Interviewer: The target is an acyl carrier protein from Streptomycetaceae: MTALYEPIKTKLAQHFNIPEDTITPDTTFDELGLDSLGKVELLCVLQDELGLRIPATDALSAGDTTFGQAVATVEAAQADGSAGEAAQHGTTAPVAGA

The starting antibody Fv, numbered sequentially along each chain, is: VH: QVQLVQSGAEVKKPGSSVKVSCKASGGIYLKGGVSWVRQAPGQGLEWMGWIDLKRDIINYAQKFQGRVIITADESSNTAYMELNSLKSEDTAVYYCAKMFKFKNKSDPSIVTYLMVIWGQGTMVTVSS VL: DIVLTQTPLSLPVSLGDQASISCRSSQSLLNSDGDNYLHWYLQKPGQSPKLLIYKASKRQSGVPDRFSGSGSGTDFTLKISRVEAEDLGVYFCSQSVTPTEITFGAGTKLELK

Folding the sequences together gives this model.
């Protein structure tokens, strides 16, 4: 949760031109003005640029989803081992490549 | 990717009205705040007003009170600014800008705005 | 109404120079949350304004670190440590401490000598 909070916040702010100070754990995606396209784009950015395993694309679909909840959902997906593509960076899977 | 696209340039006669549109795309809704700012040729920036449909609040600059009407249509993700009783000194580029909000940590009822993402501008020329 | 006074109105520079632009407010821009609601925009020729600095000192994403903002209350400064050609244009300060009447400074034109 806390480990991914700041990296994800930075990518959200950079990709959508959102001032970082408007993003808090309690801020909803509706308050930030992201629509469904915006939320899918965010997940793509997290996968492509941070190498994170991505939850189901509908996991953030509710407009009242907070940023804190989104970070928690993404963190849970890292432990789940569900389908995601390993990236050169951001991958934490130690066993396969030793 | 986030983009505000405004309607095209207009030439108007004194005494008429103009209505400029501003549509957002690229994953951002306008309903949480849109500001309108104008710039006469060779001059500085002049704030006209803003609308926040989420809070159901509209504010107009005192200079434009009674002449400007700012509206927004949530379903089309489009904001509008109408300026009535046009004069030659209303010749300017008119910009829309998406605002983001800061809530006061000490008093969450206090909200301040920041204009961040700007449209390309719409030239309105008022001439006889 | 909060009046913002920018100095200088025109700032001739050579590329690589340091540049400093002042914005003085007729009233304090410090809000009850401890932040100063003074913002800086750059308008390049033929373009829309672009946000550089918000809340006096915070750089917007994508803005180079050669831009820095400082000040509190009524006196604010924008500094460019090494001017590049892409930095030329008109700089505006703006305040939003009073959200019902947002105002801008008159602008400072950064131009080549």
């Amino acid at each position: 949760m806390t480990a991914l909070y700041e990296p994800i916040k930075t990518k959200l702010a950079q990709h959508f031109n959102i001032p970082e100070d408007t993003i808090t754990p309690d801020t909803t995606f509706d308050e930030l003005g992201l629509d469904s396209l915006g939320k899918v784009e965010l997940l793509c950015v997290l996968q492509d640029e941070l190498g994170l395993r991505i939850p189901a694309t509908d996991a953030l679909s509710a407009g009242d989803t907070t940023f804190g909840q989104a970070v928690a959902t993404v963190e849970a997906a890292q432990a789940d081992g569900s389908a995601g593509e390993a990236a050169q960076h951001g991958t934490t899977a130690p066993v396969a490549g030793a | 990717q986030v983009q505000l696209v405004q309607s095209g340039a207009e030439v108007k006669k004194p005494g008429s009205s103009v209505k400029v549109s501003c549509k957002a795309s690229g994953g951002i809704y306008l309903k949480g705040g849109v500001s309108w700012v104008r710039q006469a040729p060779g001059q500085g920036l002049e704030w006209m007003g803003w609308i926040d449909l989420k809070r159901d609040i509209i504010n107009y600059a005192q200079k434009f009170q009674g002449r400007v009407i700012i509206t927004a249509d949530e379903s089309s993700n489009t904001a509008y600014m109408e300026l009535n009783s046009l004069k030659s000194e209303d010749t300017a580029v008119y910009y829309c800008a998406k605002m983001f909000k800061f809530k006061n940590k000490s008093d969450p009822s206090i909200v301040t705005y920041l204009m961040v993402i700007w449209g390309q501008g719409t030239m309105v020329t008022v001439s006889s | 109404d909060i009046v913002l006074t920018q100095t200088p109105l025109s700032l001739p520079v050579s590329l690589g120079d340091q540049a400093s632009i002042s914005c003085r407010s007729s009233q304090s821009l410090l809000n009850s949350d401890g932040d100063n609601y003074l913002h800086w925009y750059l308008q390049k020729p033929g373009q829309s304004p672009k946000l550089l600095i918000y809340k006096a000192s915070k750089r917007q994403s994508g803005v180079p670190d050669r831009f820095s903002g400082s000040g509190s209350g009524t006196d604010f400064t924008l500094k460019i440590s090494r001017v590049e050609a892409e930095d030329l244009g008109v700089y505006f300060c703006s305040q939003s401490v009073t959200p019902t009447e947002i105002t801008f400074g008159a602008g400072t034109k950064l131009e080549l000598k």

Designer: All structures and binding effects here are model predictions, not experimental findings.

Interviewer: Would VH I117L with VL K55N/S61T tighten or loosen the grip on the target?

Designer: Loosen it greatly, by prediction. VL Lys55 forms a salt bridge with the target's Asp21, which neutral asparagine cannot replace. VH Leu117 only grazes the target's Asn17, where isoleucine packs, while VL Thr61 keeps the contact with Gln14. The lost charge pair is a plausible cause. The starting design remains our template.

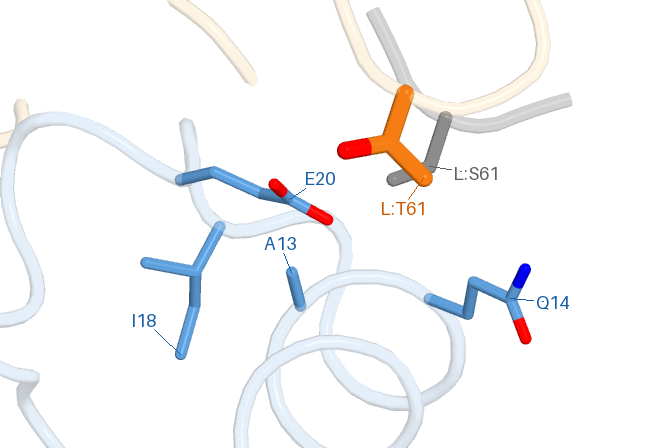
VL S61T near the target's Gln14 and Glu20, with old side chains gray, new ones orange and target residues blue. The close-ups each come from a single predicted structure, whose polar contacts are dashed; the description keeps to bonds found in a majority of the models.

Interviewer: Does VH G27V/Y29S/F102P leave binding intact?

Designer: No, it is predicted to impair it badly. VH Val27 reaches the target's Phe16, Leu37 and Gly38 but loses glycine's backbone hydrogen bond to Asp35. VH Ser29 gives up packing on Leu34 and Asp35, and VH Pro102 barely reaches Asp21 and Thr22, where phenylalanine rests. No single swap can be blamed.

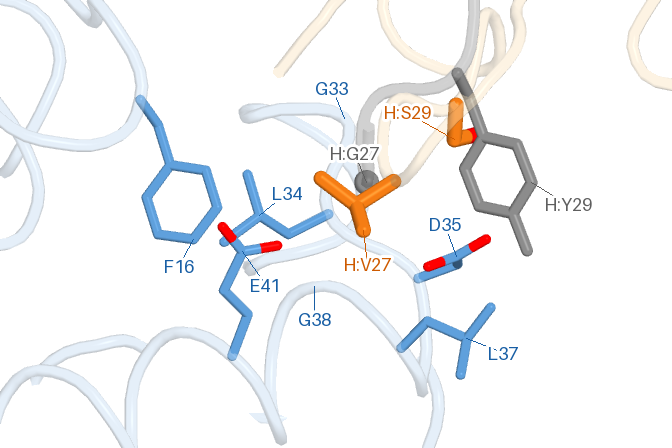
VH G27V/Y29S beside the target's Phe16, Gly33 and Asp35.

Interviewer: What's the binding outcome of VH Y29N?

Designer: A predicted improvement. Tyrosine lies across the target's Gly33, Leu34 and Asp35. Asparagine touches only Gly33, but keeps the backbone-to-backbone hydrogen bond there and adds another from its side chain. That exposed loop backbone seems to suit a small polar partner. This candidate becomes the template.

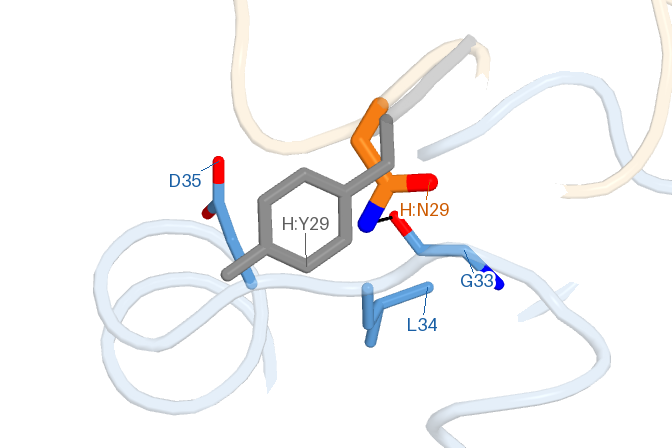
VH Y29N with the target's Gly33, Leu34 and Asp35.

Interviewer: After VH N29S/L114I, does binding go down?

Designer: No, computed binding goes up. VH Ser29 keeps both hydrogen bonds to the target's Gly33 with less bulk, while VH Ile114 eases off Pro19. VH Lys31 now packs on the target's Asp30, and VH Lys98 bonds to the backbone of Leu32. The loops may settle better, though neither swap earns the credit alone. Both enter the template.

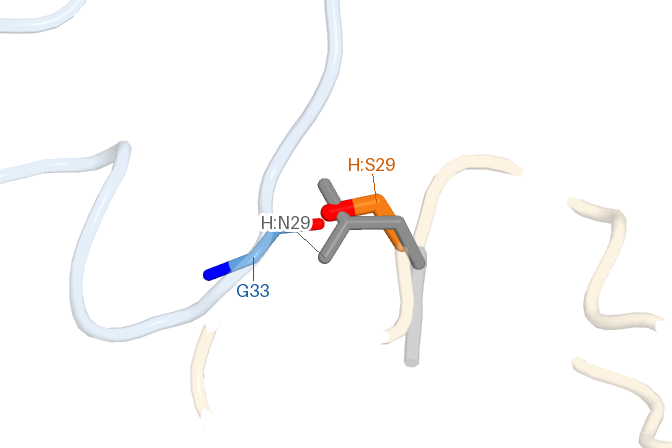
VH N29S next to the target's Gly33.

Interviewer: Will the target be bound less tightly after VH K31R/F102I with VL Y54W?

Designer: Yes, far less tightly in the model. VH Arg31 loses lysine's salt bridge to the target's Asp30 despite keeping the charge, and VH Ile102 loses the ring's packing. VL Trp54 still covers Pro19 and Asp21, but lacks tyrosine's hydroxyl and its hydrogen bonds to the backbone of Glu20 and Asp21.

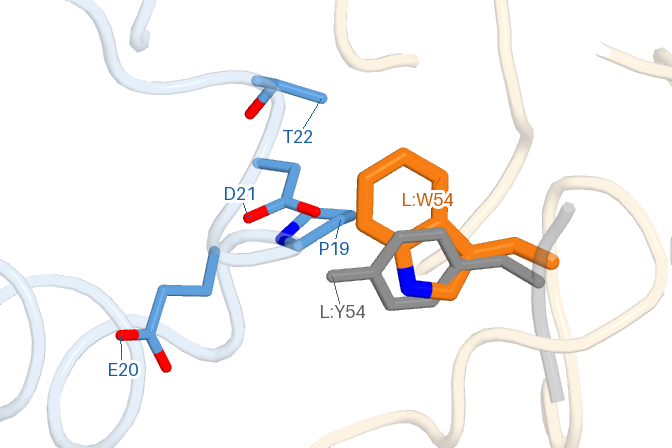
VL Y54W against the target's Pro19 through Thr22.

Interviewer: Would VH G27L/F100Y tighten or loosen the grip?

Designer: Loosen it, the model says. VH Leu27 trades the backbone bond to the target's Asp35 for packing on Phe16, Leu37 and Glu41. VH Tyr100 touches the same largely nonpolar patch as phenylalanine, Ile18, Pro19, Thr22 and Leu32, with no hydrogen bond to repay its hydroxyl. VH Lys98 also lets go of Leu32.

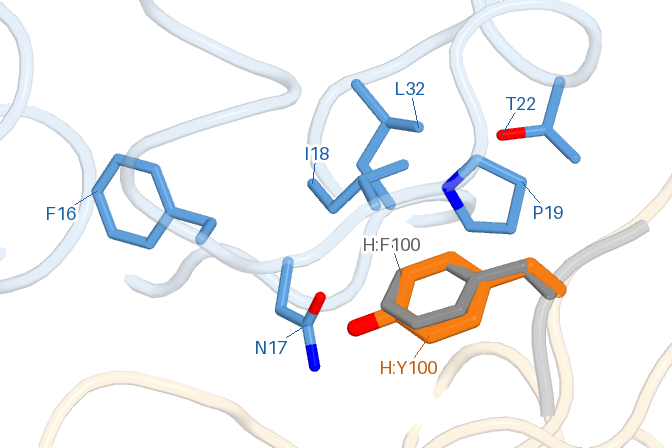
VH F100Y among the target's Ile18, Pro19, Thr22 and Leu32.

Interviewer: Does VH G26N/S29E with VL S61R leave binding intact?

Designer: No, expect a severe loss. VH Glu29 drops serine's side-chain bond to the target's Gly33 and brings a negative charge close to Asp35, which probably repels it. VH Lys31 loses its salt bridge to Asp30 too. VH Asn26 stays peripheral, and VL Arg61 still packs on Gln14.

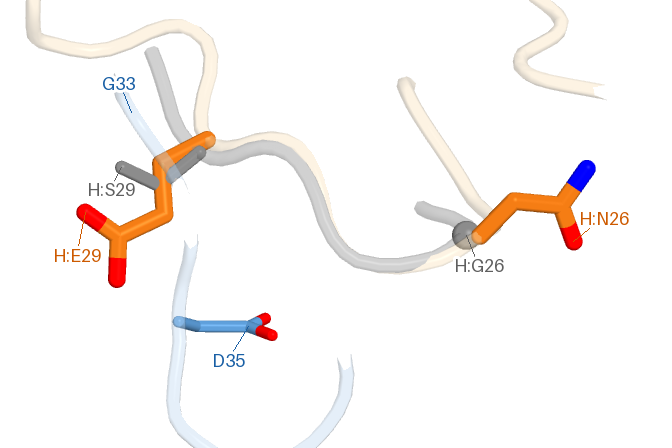
VH G26N/S29E with the target's Gly33 and Asp35.

Interviewer: What's the binding outcome of VH F102Y/I114P with VL Y54L?

Designer: A large predicted reduction, with no reliable binding pose from which to read new contacts. Leucine cannot make VL Tyr54's hydrogen bonds to the target, and proline may distort the third VH binding loop, but those are guesses.

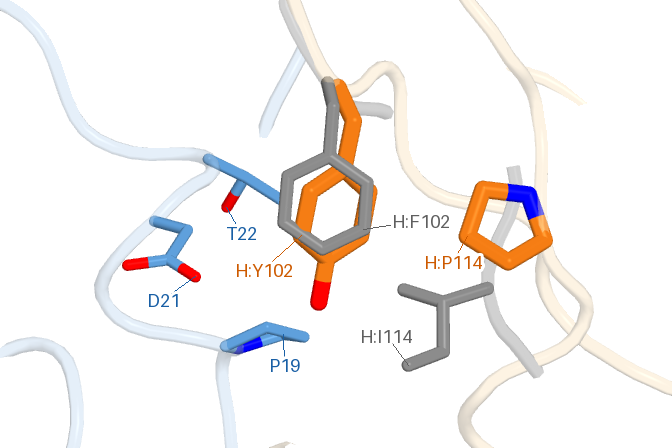
VH F102Y/I114P near the target's Pro19, Asp21 and Thr22.

Interviewer: After VH S106N, does binding go down?

Designer: No, it stays about level in the prediction. Neither serine nor asparagine makes lasting contact with the target from there, so the template keeps serine.

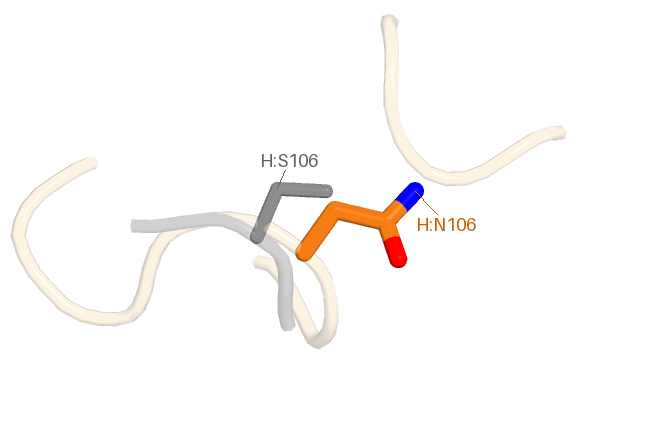
VH S106N, with no target residue close enough to draw.

Interviewer: Will the target be bound less tightly after VH I28Y/G32M?

Designer: Yes, less tightly, as modelled. VH Tyr28 keeps isoleucine's packing on the target's Phe16 and Leu34 and adds a bond to Phe16's backbone. VH Met32 packs on Asp30 and Glu31, which glycine only skims. But VH Ser29 loses its side-chain bond to Gly33, so the added bulk may displace the loop.

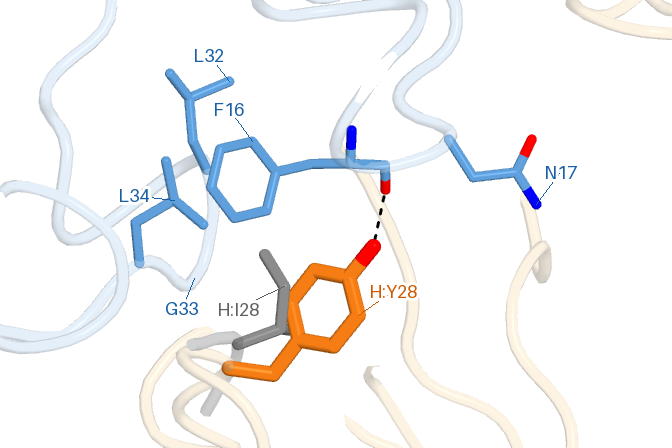
VH I28Y beside the target's Phe16 and Leu34.

Interviewer: Would VH G27H/I114R tighten or loosen the grip?

Designer: Loosen it sharply, by prediction, and the pose becomes too uncertain to interpret. In the template, VH Gly27 bonds to the backbone of the target's Asp35 and VH Ile114 brushes Pro19 and Thr22. Either larger side chain might crowd its site.

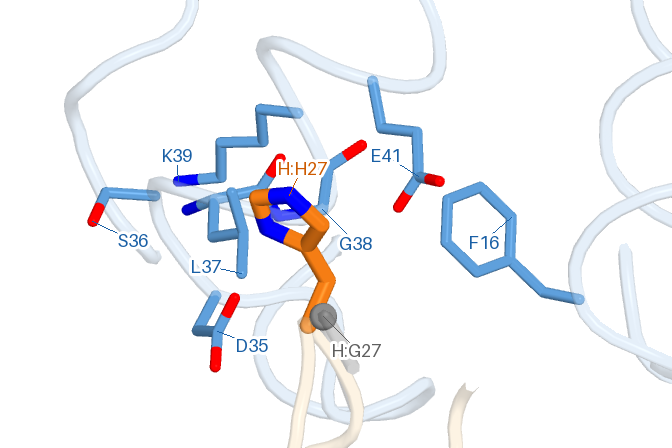
VH G27H overlaid on the template's pose, near the target's Phe16, Asp35 and Leu37.

Interviewer: Does VH G27A/F100I/V116L leave binding intact?

Designer: No, computed binding falls steeply, again without a trustworthy pose. These swaps alter the glycine at the target's Asp35, the ring on its nonpolar patch and the valine on Pro19. All three new residues are hydrophobic, so shape may be the issue, but there are no contacts to confirm that.

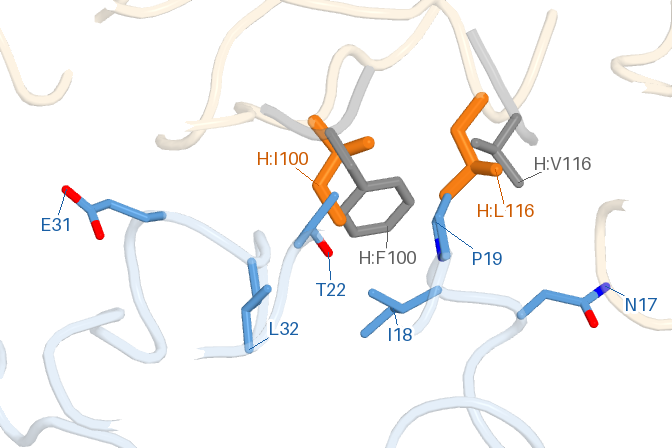
VH F100I/V116L by the target's Ile18, Pro19 and Leu32.

Interviewer: What's the binding outcome of VH I117A with VL Y54W?

Designer: A large reduction is expected. VH Ala117 loses isoleucine's light touch on the target's Phe16 and Asn17. VL Trp54 again packs without tyrosine's hydrogen bonds, suggesting that a bigger ring cannot replace the hydroxyl. VH Lys98 loses its bond to Leu32, and VH Lys103 its salt bridge to Glu31.

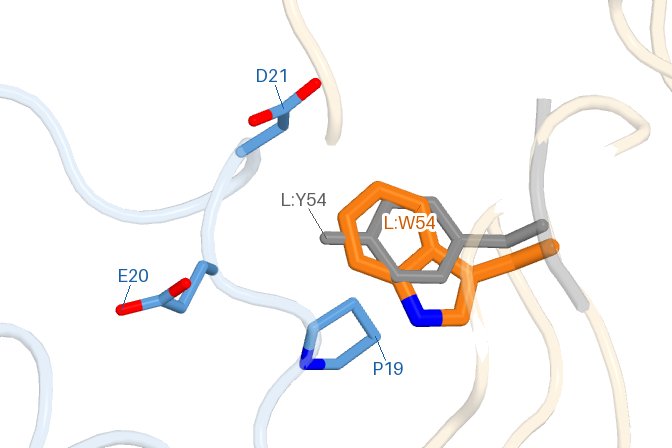
VL Y54W with the target's Pro19, Glu20 and Asp21.

Interviewer: After VH K54Y/K101P with VL S96T, does binding go down?

Designer: No, predicted binding goes up. VH Tyr54 gives up lysine's salt bridge to the target's Asp30, but hydrogen-bonds to Thr28 and packs on both Asp30 and Glu31. VH Pro101 touches the target only lightly and might stiffen its loop, while VL position 96 has no stable contact either way. The tyrosine is a plausible contributor, though it isn't isolated. All three join the template.

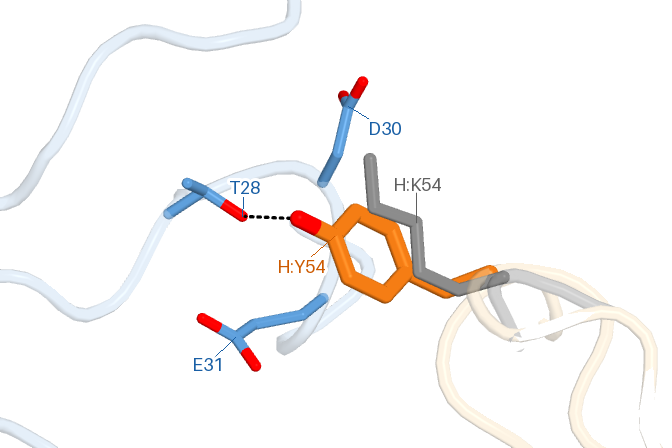
VH K54Y against the target's Thr28, Asp30 and Glu31.

Interviewer: Will the target be bound less tightly after VH G32F?

Designer: Yes, much less tightly in the model. The ring packs on the target's Asp30, Glu31 and Gly33, but its neighbors pay: VH Ile28 leaves Leu34, VH Lys31 stops packing on Asp30, and VH Tyr54 loses its bond to Thr28. As with methionine here, bulk seems to disturb better contacts. The template keeps glycine.

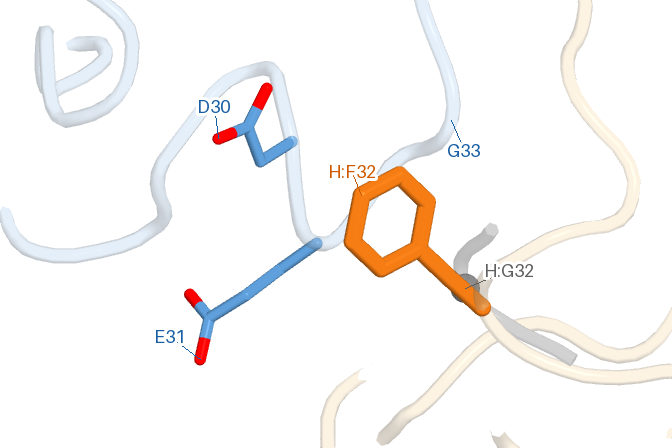
VH G32F beside the target's Asp30, Glu31 and Gly33.

Interviewer: Which design comes out best overall?

Designer: The one carrying VH Y29S/K54Y/K101P/L114I and VL S96T. It is predicted to bind far better than the start, with a confidently modelled interface: VH: QVQLVQSGAEVKKPGSSVKVSCKASGGISLKGGVSWVRQAPGQGLEWMGWIDLYRDIINYAQKFQGRVIITADESSNTAYMELNSLKSEDTAVYYCAKMFPFKNKSDPSIVTYIMVIWGQGTMVTVSS VL: DIVLTQTPLSLPVSLGDQASISCRSSQSLLNSDGDNYLHWYLQKPGQSPKLLIYKASKRQSGVPDRFSGSGSGTDFTLKISRVEAEDLGVYFCSQTVTPTEITFGAGTKLELK

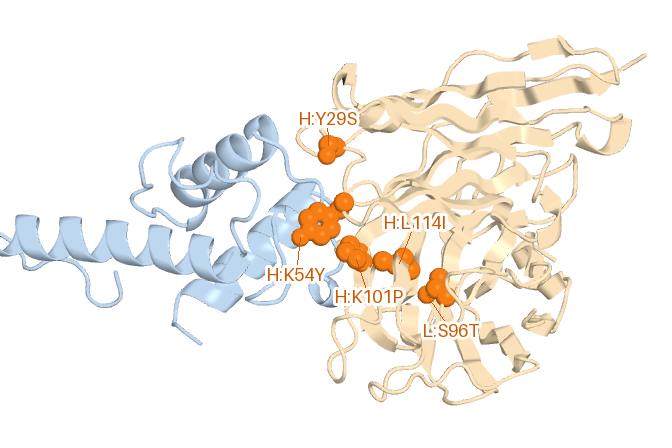
The final complex, with the target pale blue, the binder pale orange and side chains changed from the start as orange spheres.

Interviewer: What does this target want from a binder?

Designer: The predictions favor a close fit to its Gly33 to Asp35 loop: glycine at VH 27 and 32, and a small, neutral hydrogen-bonding residue at VH 29. They favor nonpolar cover from VH Val2 and Ile28 on the target's Phe16, VH Phe100 on Ile18, Pro19 and Leu32, and VH Phe102 on Asp21 and Thr22.

Tyrosines suit places needing both a ring and a hydrogen bond, with VL Tyr54 at the backbone of the target's Glu20 and Asp21, and VH Tyr54 at Thr28. Positive side chains meet the acidic ones: VL Lys55 and Lys58 at Asp21, VH Arg55 at Glu31, and VH Lys103 at Asp26 and Glu31.

The predictions disfavor bulk at those two glycines, negative charge near the target's Asp35, and trading backbone hydrogen bonds for extra packing. Most swaps come in groups, so the firmest single-position lessons are to prefer a small polar residue over tyrosine at VH 29 and to keep phenylalanine out of VH 32.